# Designing a minibinder against an anti-sigma factor antagonist

The target is an anti-sigma factor antagonist from Flavobacteriia.

Target sequence: MSFKFEITNNASALIFSIGGKINSSEDTEGLLTQLERELKNQKKQFLFEVSNLEYITSTGLNFFIRSLTRIRNAGGELVVCNMHGTVEKLFKISKLNEIFIICPTVEEGLIKINAQQA

Starting binder sequence: SPAFEKKLESTKDRLKKIVEFFRNGEGKQEPSREMLEDAIDLLVYESEDKEKLKKELKKYINKLLQ

Computed backbone of the complex, before any changes:
Amino acid sequence: MSFKFEITNNASALIFSIGGKINSSEDTEGLLTQLERELKNQKKQFLFEVSNLEYITSTGLNFFIRSLTRIRNAGGELVVCNMHGTVEKLFKISKLNEIFIICPTVEEGLIKINAQQA
Amino acid sequence: SPAFEKKLESTKDRLKKIVEFFRNGEGKQEPSREMLEDAIDLLVYESEDKEKLKKELKKYINKLLQ
């Protein structure tokens, strides 16, 4: 299953739907470039929808870490939704689940990200 | 100081668990130094002695990655 992403603009947040397997830095460079572009366009609220993300590599974990850092340095926030399986396990054992805002659904994620603005 | 040592040791444990996850998982990946250094920055971000912690933790990941 190859790496895929799709971007949807919601009035509350920019949603990155991320799926497949992240095998190399080339897989994530398009995502990081688009993220940087959106930050330059003053977008500050991001949601990663990861229901189709079945595997994570060291490169994939770095992508999550770098995304959070870049967004928060710009004054924004990132919520991750639908995390499961091996990816969820990694975040729990590393305690990254205590640093990232993780919600079980997109609906709850959108509510959470709107609450951060209030 | 005791608080510094406690944070240092707990963060070392987290980094070790990340490395073991990739090394022992399917595919048996060697985690990148870059990923581990970025993880350090996140894990110690709110720590009072974060620059000192970063220095010690970078020495530790050199050991982990040998």

All structures and binding outcomes described here are computed predictions, not measurements.

## The binder's first loop and neighbouring helices

Problem: Rank the binder replacement S32E against the starting design. Which is predicted to bind more strongly?

Solution: Neither; they look equivalent. Binder S32 sits in a loop and hydrogen-bonds through its backbone to target S58. Glutamate keeps that bond and adds one to target T59, while binder M35 gains contact with target I65. The additions bring no clear benefit, so the starting design stays.

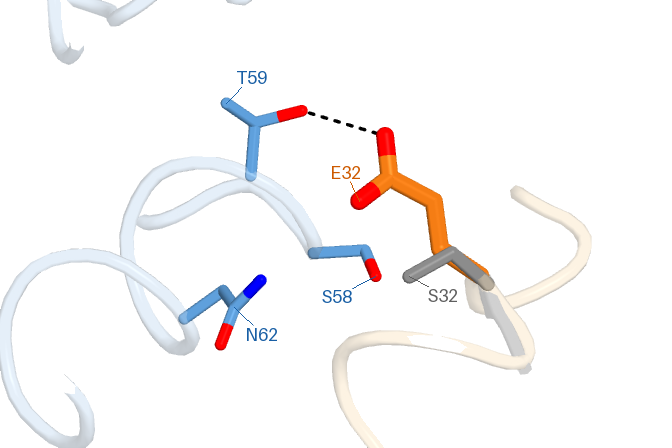
S32E beside target S58, T59 and N62, with the old side chain in gray, the new one in orange and target residues in blue. Only one of the repeated predictions is pictured each time, with dashes for its possible hydrogen bonds; only those that persist from model to model count as bonds in the text.

Problem: If I introduce D38N, does predicted binding go down?

Solution: No, it goes up. On binder helix 2, both aspartate and asparagine hydrogen-bond to target N62, and with asparagine present, binder E34 bonds to it too. A neutral amide can donate as well as accept hydrogen bonds, and removing a negative charge near E34 may help this polar group settle. D38N is carried forward in the best design so far.

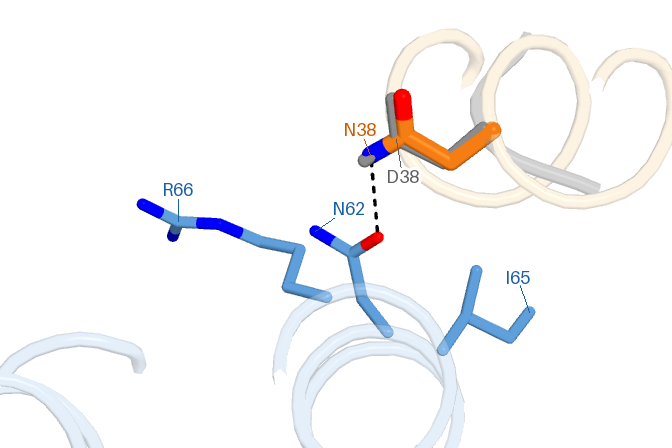
D38N with target N62, I65 and R66.

Problem: Estimate whether K6E improves, impairs or maintains binding.

Solution: It likely maintains predicted binding. Neither lysine nor glutamate at this position on binder helix 1 makes lasting contact with the target, which probably explains why reversing the charge matters so little. K6 stays.

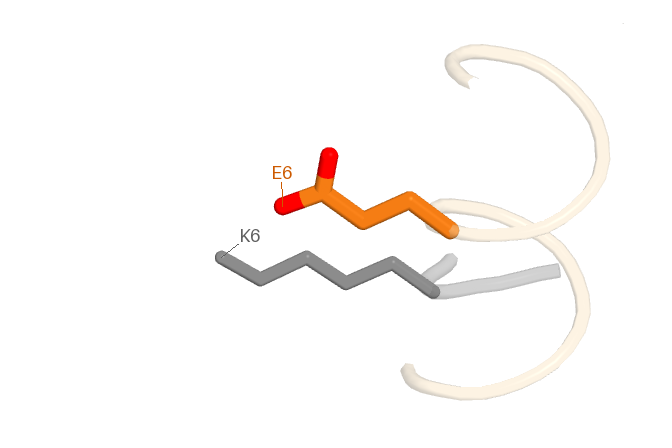
K6E, with no target residue close enough to be drawn.

Problem: Rank Q29F against the best design so far. Which is expected to bind more strongly?

Solution: The best design so far is. In the binder's loop, Q29 rests against target T57 and hydrogen-bonds to target Y55 and the backbone of S58. Phenylalanine keeps only the T57 contact. Its ring cannot supply those hydrogen bonds, which suggests that this spot suits a polar tip. Q29 is retained.

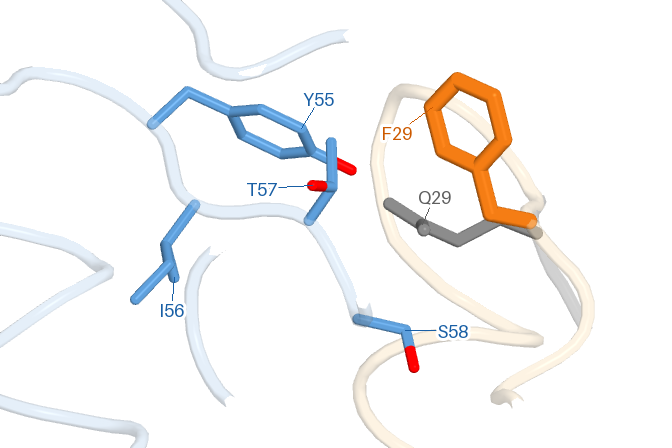
Q29F with target Y55, I56, T57 and S58.

Problem: If I introduce E5R+Q29E+E48P, does modelled binding go down?

Solution: No, it holds steady. Binder E29 lies against target T57 and S58, keeps the bond to the S58 backbone and adds another to that serine. Target Y55 loses its bonds to binder position 29 and to the backbone of binder E26, so gains and losses may balance. Binder positions 5, in helix 1, and 48, in a loop, have no stable target contact before or after. The set is not adopted.

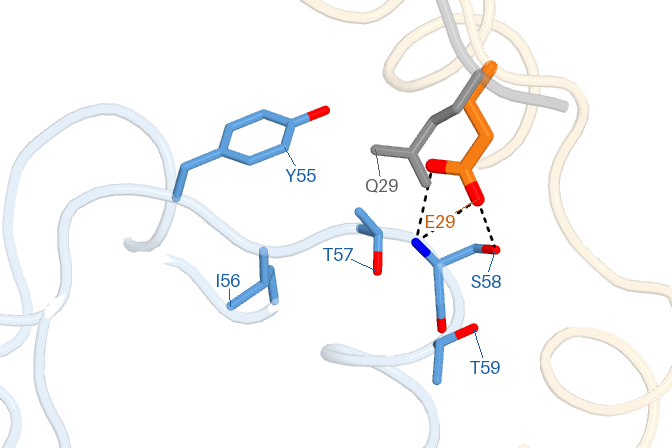
Q29E with target Y55, T57, S58 and T59.

## Helix 1, helix 2 and the adjoining loops

Problem: Estimate whether F21A+F22L+E34S improves, impairs or maintains binding.

Solution: It is predicted to impair binding severely. On binder helix 1, F21 lies against target I56, T86, L90 and I93, whereas alanine meets only I93 and S94. Binder F22 covers target T57, S58, L61 and L90, and leucine retains just S58 and L90. Binder S34 still bonds to target N62, as E34 did.

Elsewhere, binder R14 shifts from target S94 toward I99 and the K95 backbone, binder K17 reaches S94, and binder E26 and S32 lose their backbone bonds to the target. Lost aromatic packing is a plausible cause, although this step cannot separate the replacements. None is kept.

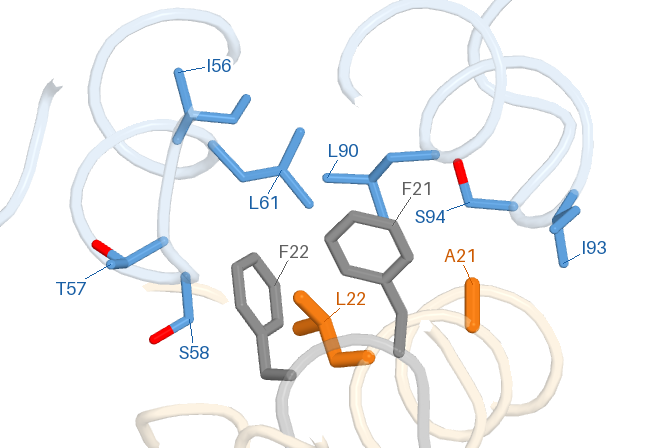
F21A and F22L with target I56, S58, L61, L90, I93 and S94.

Problem: Rank E46A against the best design so far. Which has the stronger predicted binding?

Solution: Neither; they come out about level. This binder loop position has no persistent target contact as glutamate or alanine. The backbone bond from binder E26 to target Y55 disappears without evident cost, suggesting that it is dispensable. E46 remains.

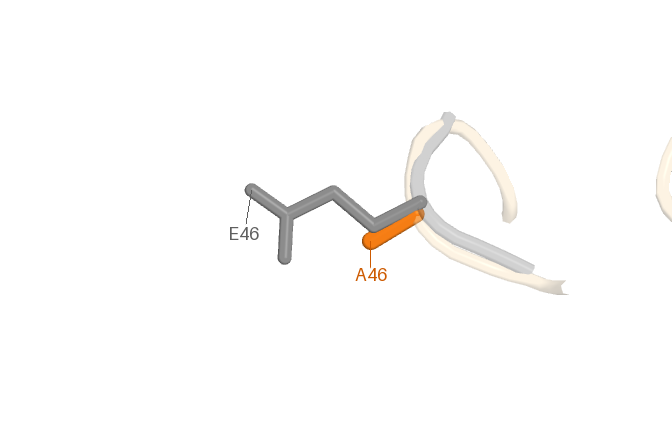
E46A, with no target residue near enough to show.

Problem: If I introduce Q29L+M35Q+N38A, does computed binding go down?

Solution: Yes, it drops sharply. Binder L29 still touches target T57 but lacks glutamine's hydrogen bonds. On binder helix 2, M35 lies across target S58, L61, N62 and I65. Glutamine there bonds to S58 and T59 and still meets N62, but gives up the hydrophobic L61 and I65. Binder A38 only grazes target N62 and I65, losing the bond to N62.

Binder S32 and E34 also lose their bonds to the target, while binder P31 gains contact with target S58. Both polar and nonpolar losses probably contribute, and no single replacement can be blamed. The set is discarded.

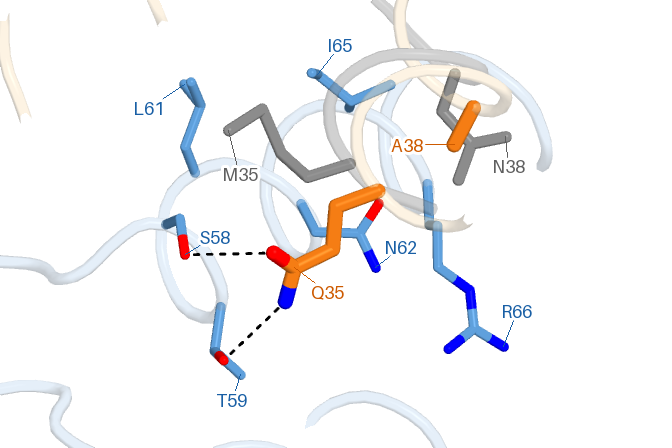
M35Q and N38A with target S58, T59, L61, N62, I65 and R66.

Problem: Estimate whether F21H+F22L+E26D improves, impairs or maintains binding.

Solution: It likely impairs modelled binding. Binder H21 keeps contact with target T86, L90 and I93 and bonds to the T86 backbone, but no longer reaches I56. Binder L22 holds target T57 and S58 while losing L61 and L90. In the loop, binder D26 rests on target Y55 in place of the earlier backbone bond, and binder K17 picks up target I93. The new contacts apparently fail to offset the reduced hydrophobic coverage, though each replacement's share is unknown. The best design so far is unchanged.

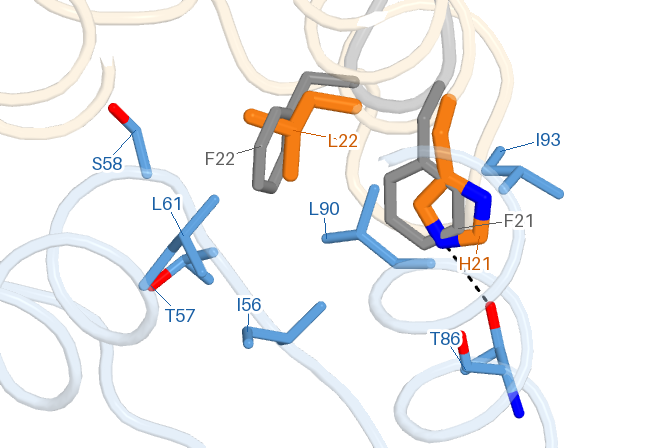
F21H and F22L with target I56, T57, S58, L61, T86, L90 and I93.

Problem: Rank F22V alone against the best design so far. Which is predicted to bind more strongly?

Solution: The best design so far, by a wide margin. Binder F22 spans target T57, S58, L61 and L90, while valine merely brushes S58. A new contact between binder E26 and target Y55 does not compensate. Valine is hydrophobic but short, so the position seems to need enough reach to meet the target's leucines. F22 stays.

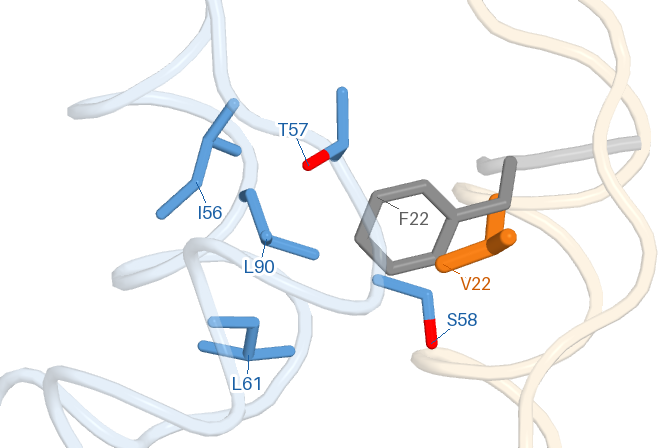
F22V with target I56, T57, S58, L61 and L90.

Problem: If I introduce F22Q, does expected binding go down?

Solution: Yes, it falls steeply. Of the phenylalanine's partners, glutamine retains only target S58. Binder K17 and F21 gain contacts with target I93 and K89 respectively, and binder E26 loses its bond to target Y55. Glutamine is longer than valine but polar, so together these steps suggest that the site needs both bulk and a nonpolar surface. F22 is kept again.

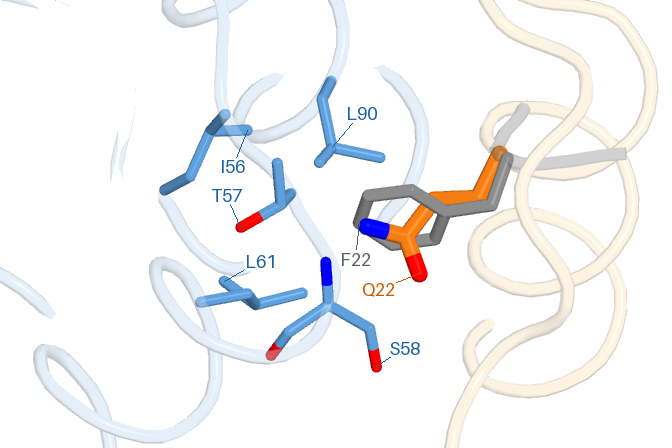
F22Q with target I56, T57, S58, L61 and L90.

## Along helix 2 and its surroundings

Problem: Estimate whether R33L improves, impairs or maintains binding.

Solution: It is expected to maintain binding. Although position 33 belongs to binder helix 2, neither arginine nor leucine engages the target consistently, so the positive charge seems unnecessary there. The design keeps R33 at this step.

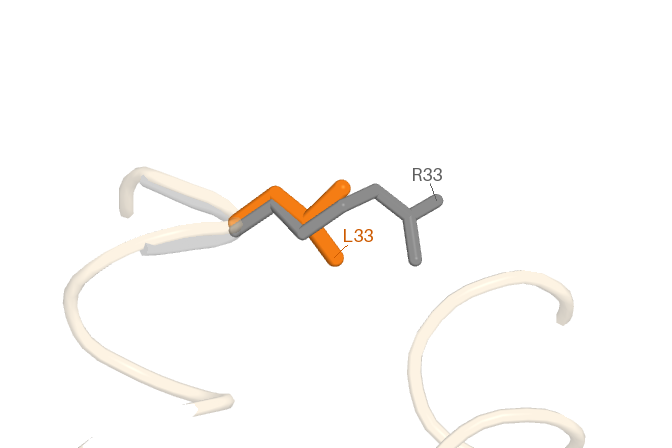
R33L, with no target residue within drawing distance.

Problem: Rank S32D against the best design so far. Which is modelled to bind more strongly?

Solution: Neither; they appear equivalent. Aspartate preserves the binder loop's backbone bond to target S58. Serine, glutamate and aspartate probably all serve because that bond comes from the main chain. S32 is left in place.

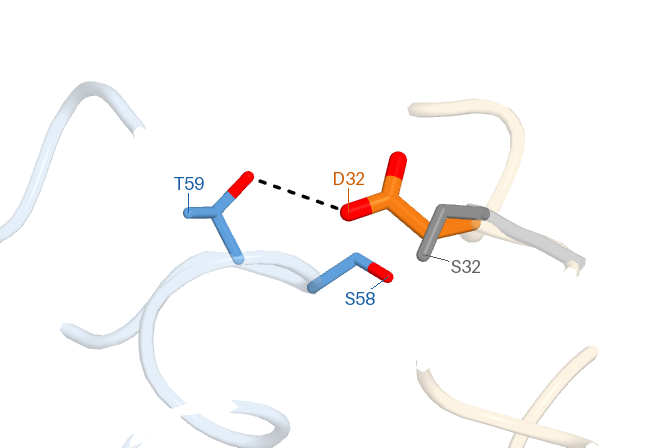
S32D with target S58 and T59.

Problem: If I introduce E34D, does predicted binding go down?

Solution: No, it stays about the same. Aspartate is shorter than glutamate but carries the same charge and still hydrogen-bonds from binder helix 2 to target N62. Either length appears sufficient, and E34 is retained.

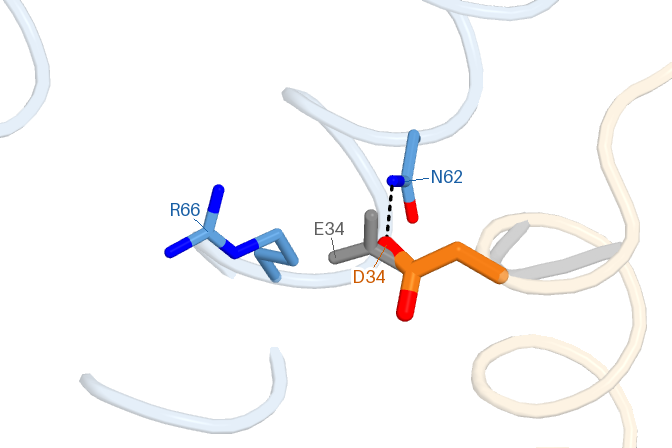
E34D with target N62 and R66.

Problem: Estimate whether Q29E on its own improves, impairs or maintains binding.

Solution: It likely maintains computed binding. Binder E29 keeps the contact with target T57 and the bond to the S58 backbone, and adds packing and a further bond to S58. Target Y55 loses its bonds to binder positions 29 and 26. Unlike phenylalanine, glutamate still offers hydrogen bonds, which may explain the even trade. Q29 stays.

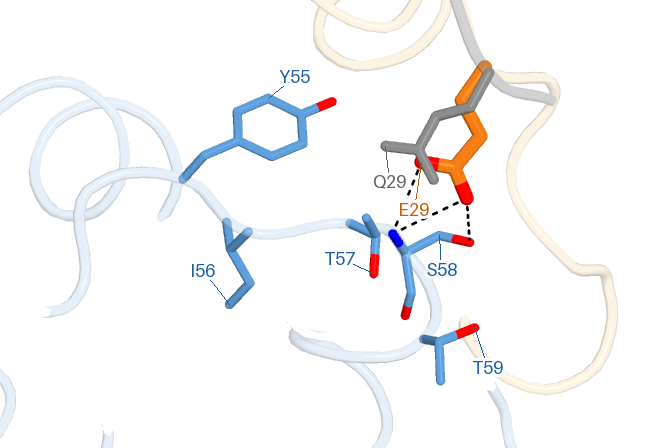
Q29E with target Y55, I56, T57, S58 and T59.

Problem: Rank R33L+L43M+K54R against the best design so far. Which is predicted to bind more strongly?

Solution: The variant appears stronger. On binder helix 2, L43 sits against target I99, whereas the longer, flexible methionine lightly brushes target S94, L96 and I99. Binder positions 33 and 54, the latter in helix 3, make no lasting target contact before or after. These contacts do not explain the gain. R33L alone was neutral, but the other replacements were never tried separately, so the credit belongs to the set, which is carried forward.

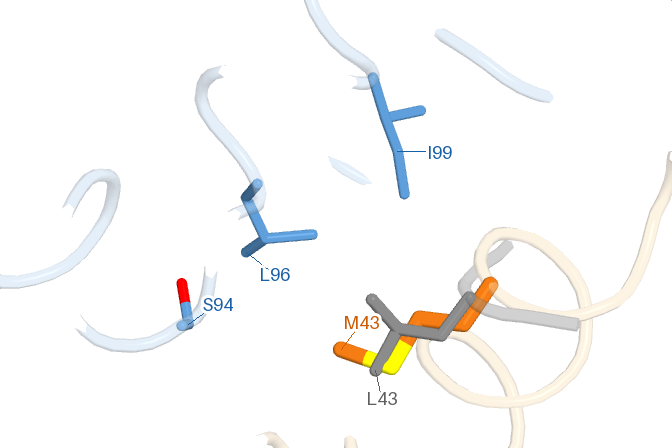
L43M with target S94, L96 and I99.

## The whole interface

The best design overall carries R33L+D38N+L43M+K54R. It is predicted to bind more strongly than the starting design, and its interface is modelled with confidence.

Final binder sequence: SPAFEKKLESTKDRLKKIVEFFRNGEGKQEPSLEMLENAIDLMVYESEDKEKLRKELKKYINKLLQ

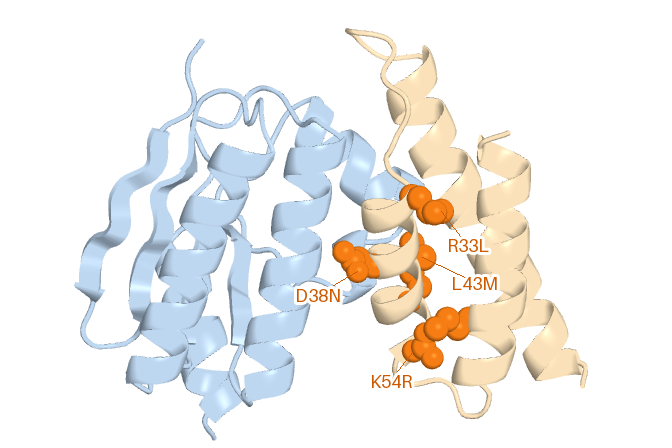
The final complex, with the target in pale blue, the binder in pale orange and side chains that differ from the start as orange spheres.

The predictions favor large nonpolar side chains over the target's hydrophobic surface. The clearest case is binder F22, which covers target T57, S58, L61 and L90. Binder F21, against target I56, L90 and I93, and binder M35, against target L61, N62 and I65, also look worth keeping, though they were changed only in combinations. Binder L42 meets target I65, L68, I99 and F100, and binder R14 and I18 meet target S94, but these positions were never varied.

Around that core, the predictions favor polar partners: asparagine over aspartate at binder position 38, and glutamate or aspartate at 34, both facing target N62. Binder position 29 does better with glutamine or glutamate than with phenylalanine, although the final model retains only its contact with target T57. Binder position 32 accepts each polar side chain tried while its backbone holds target S58. Binder L33, M43 and R54 are favored as a group.

The predictions argue against a small or polar residue at binder position 22, a nonpolar ring at 29, and combined changes that uncover target L61 or remove the hydrogen bonds to target N62.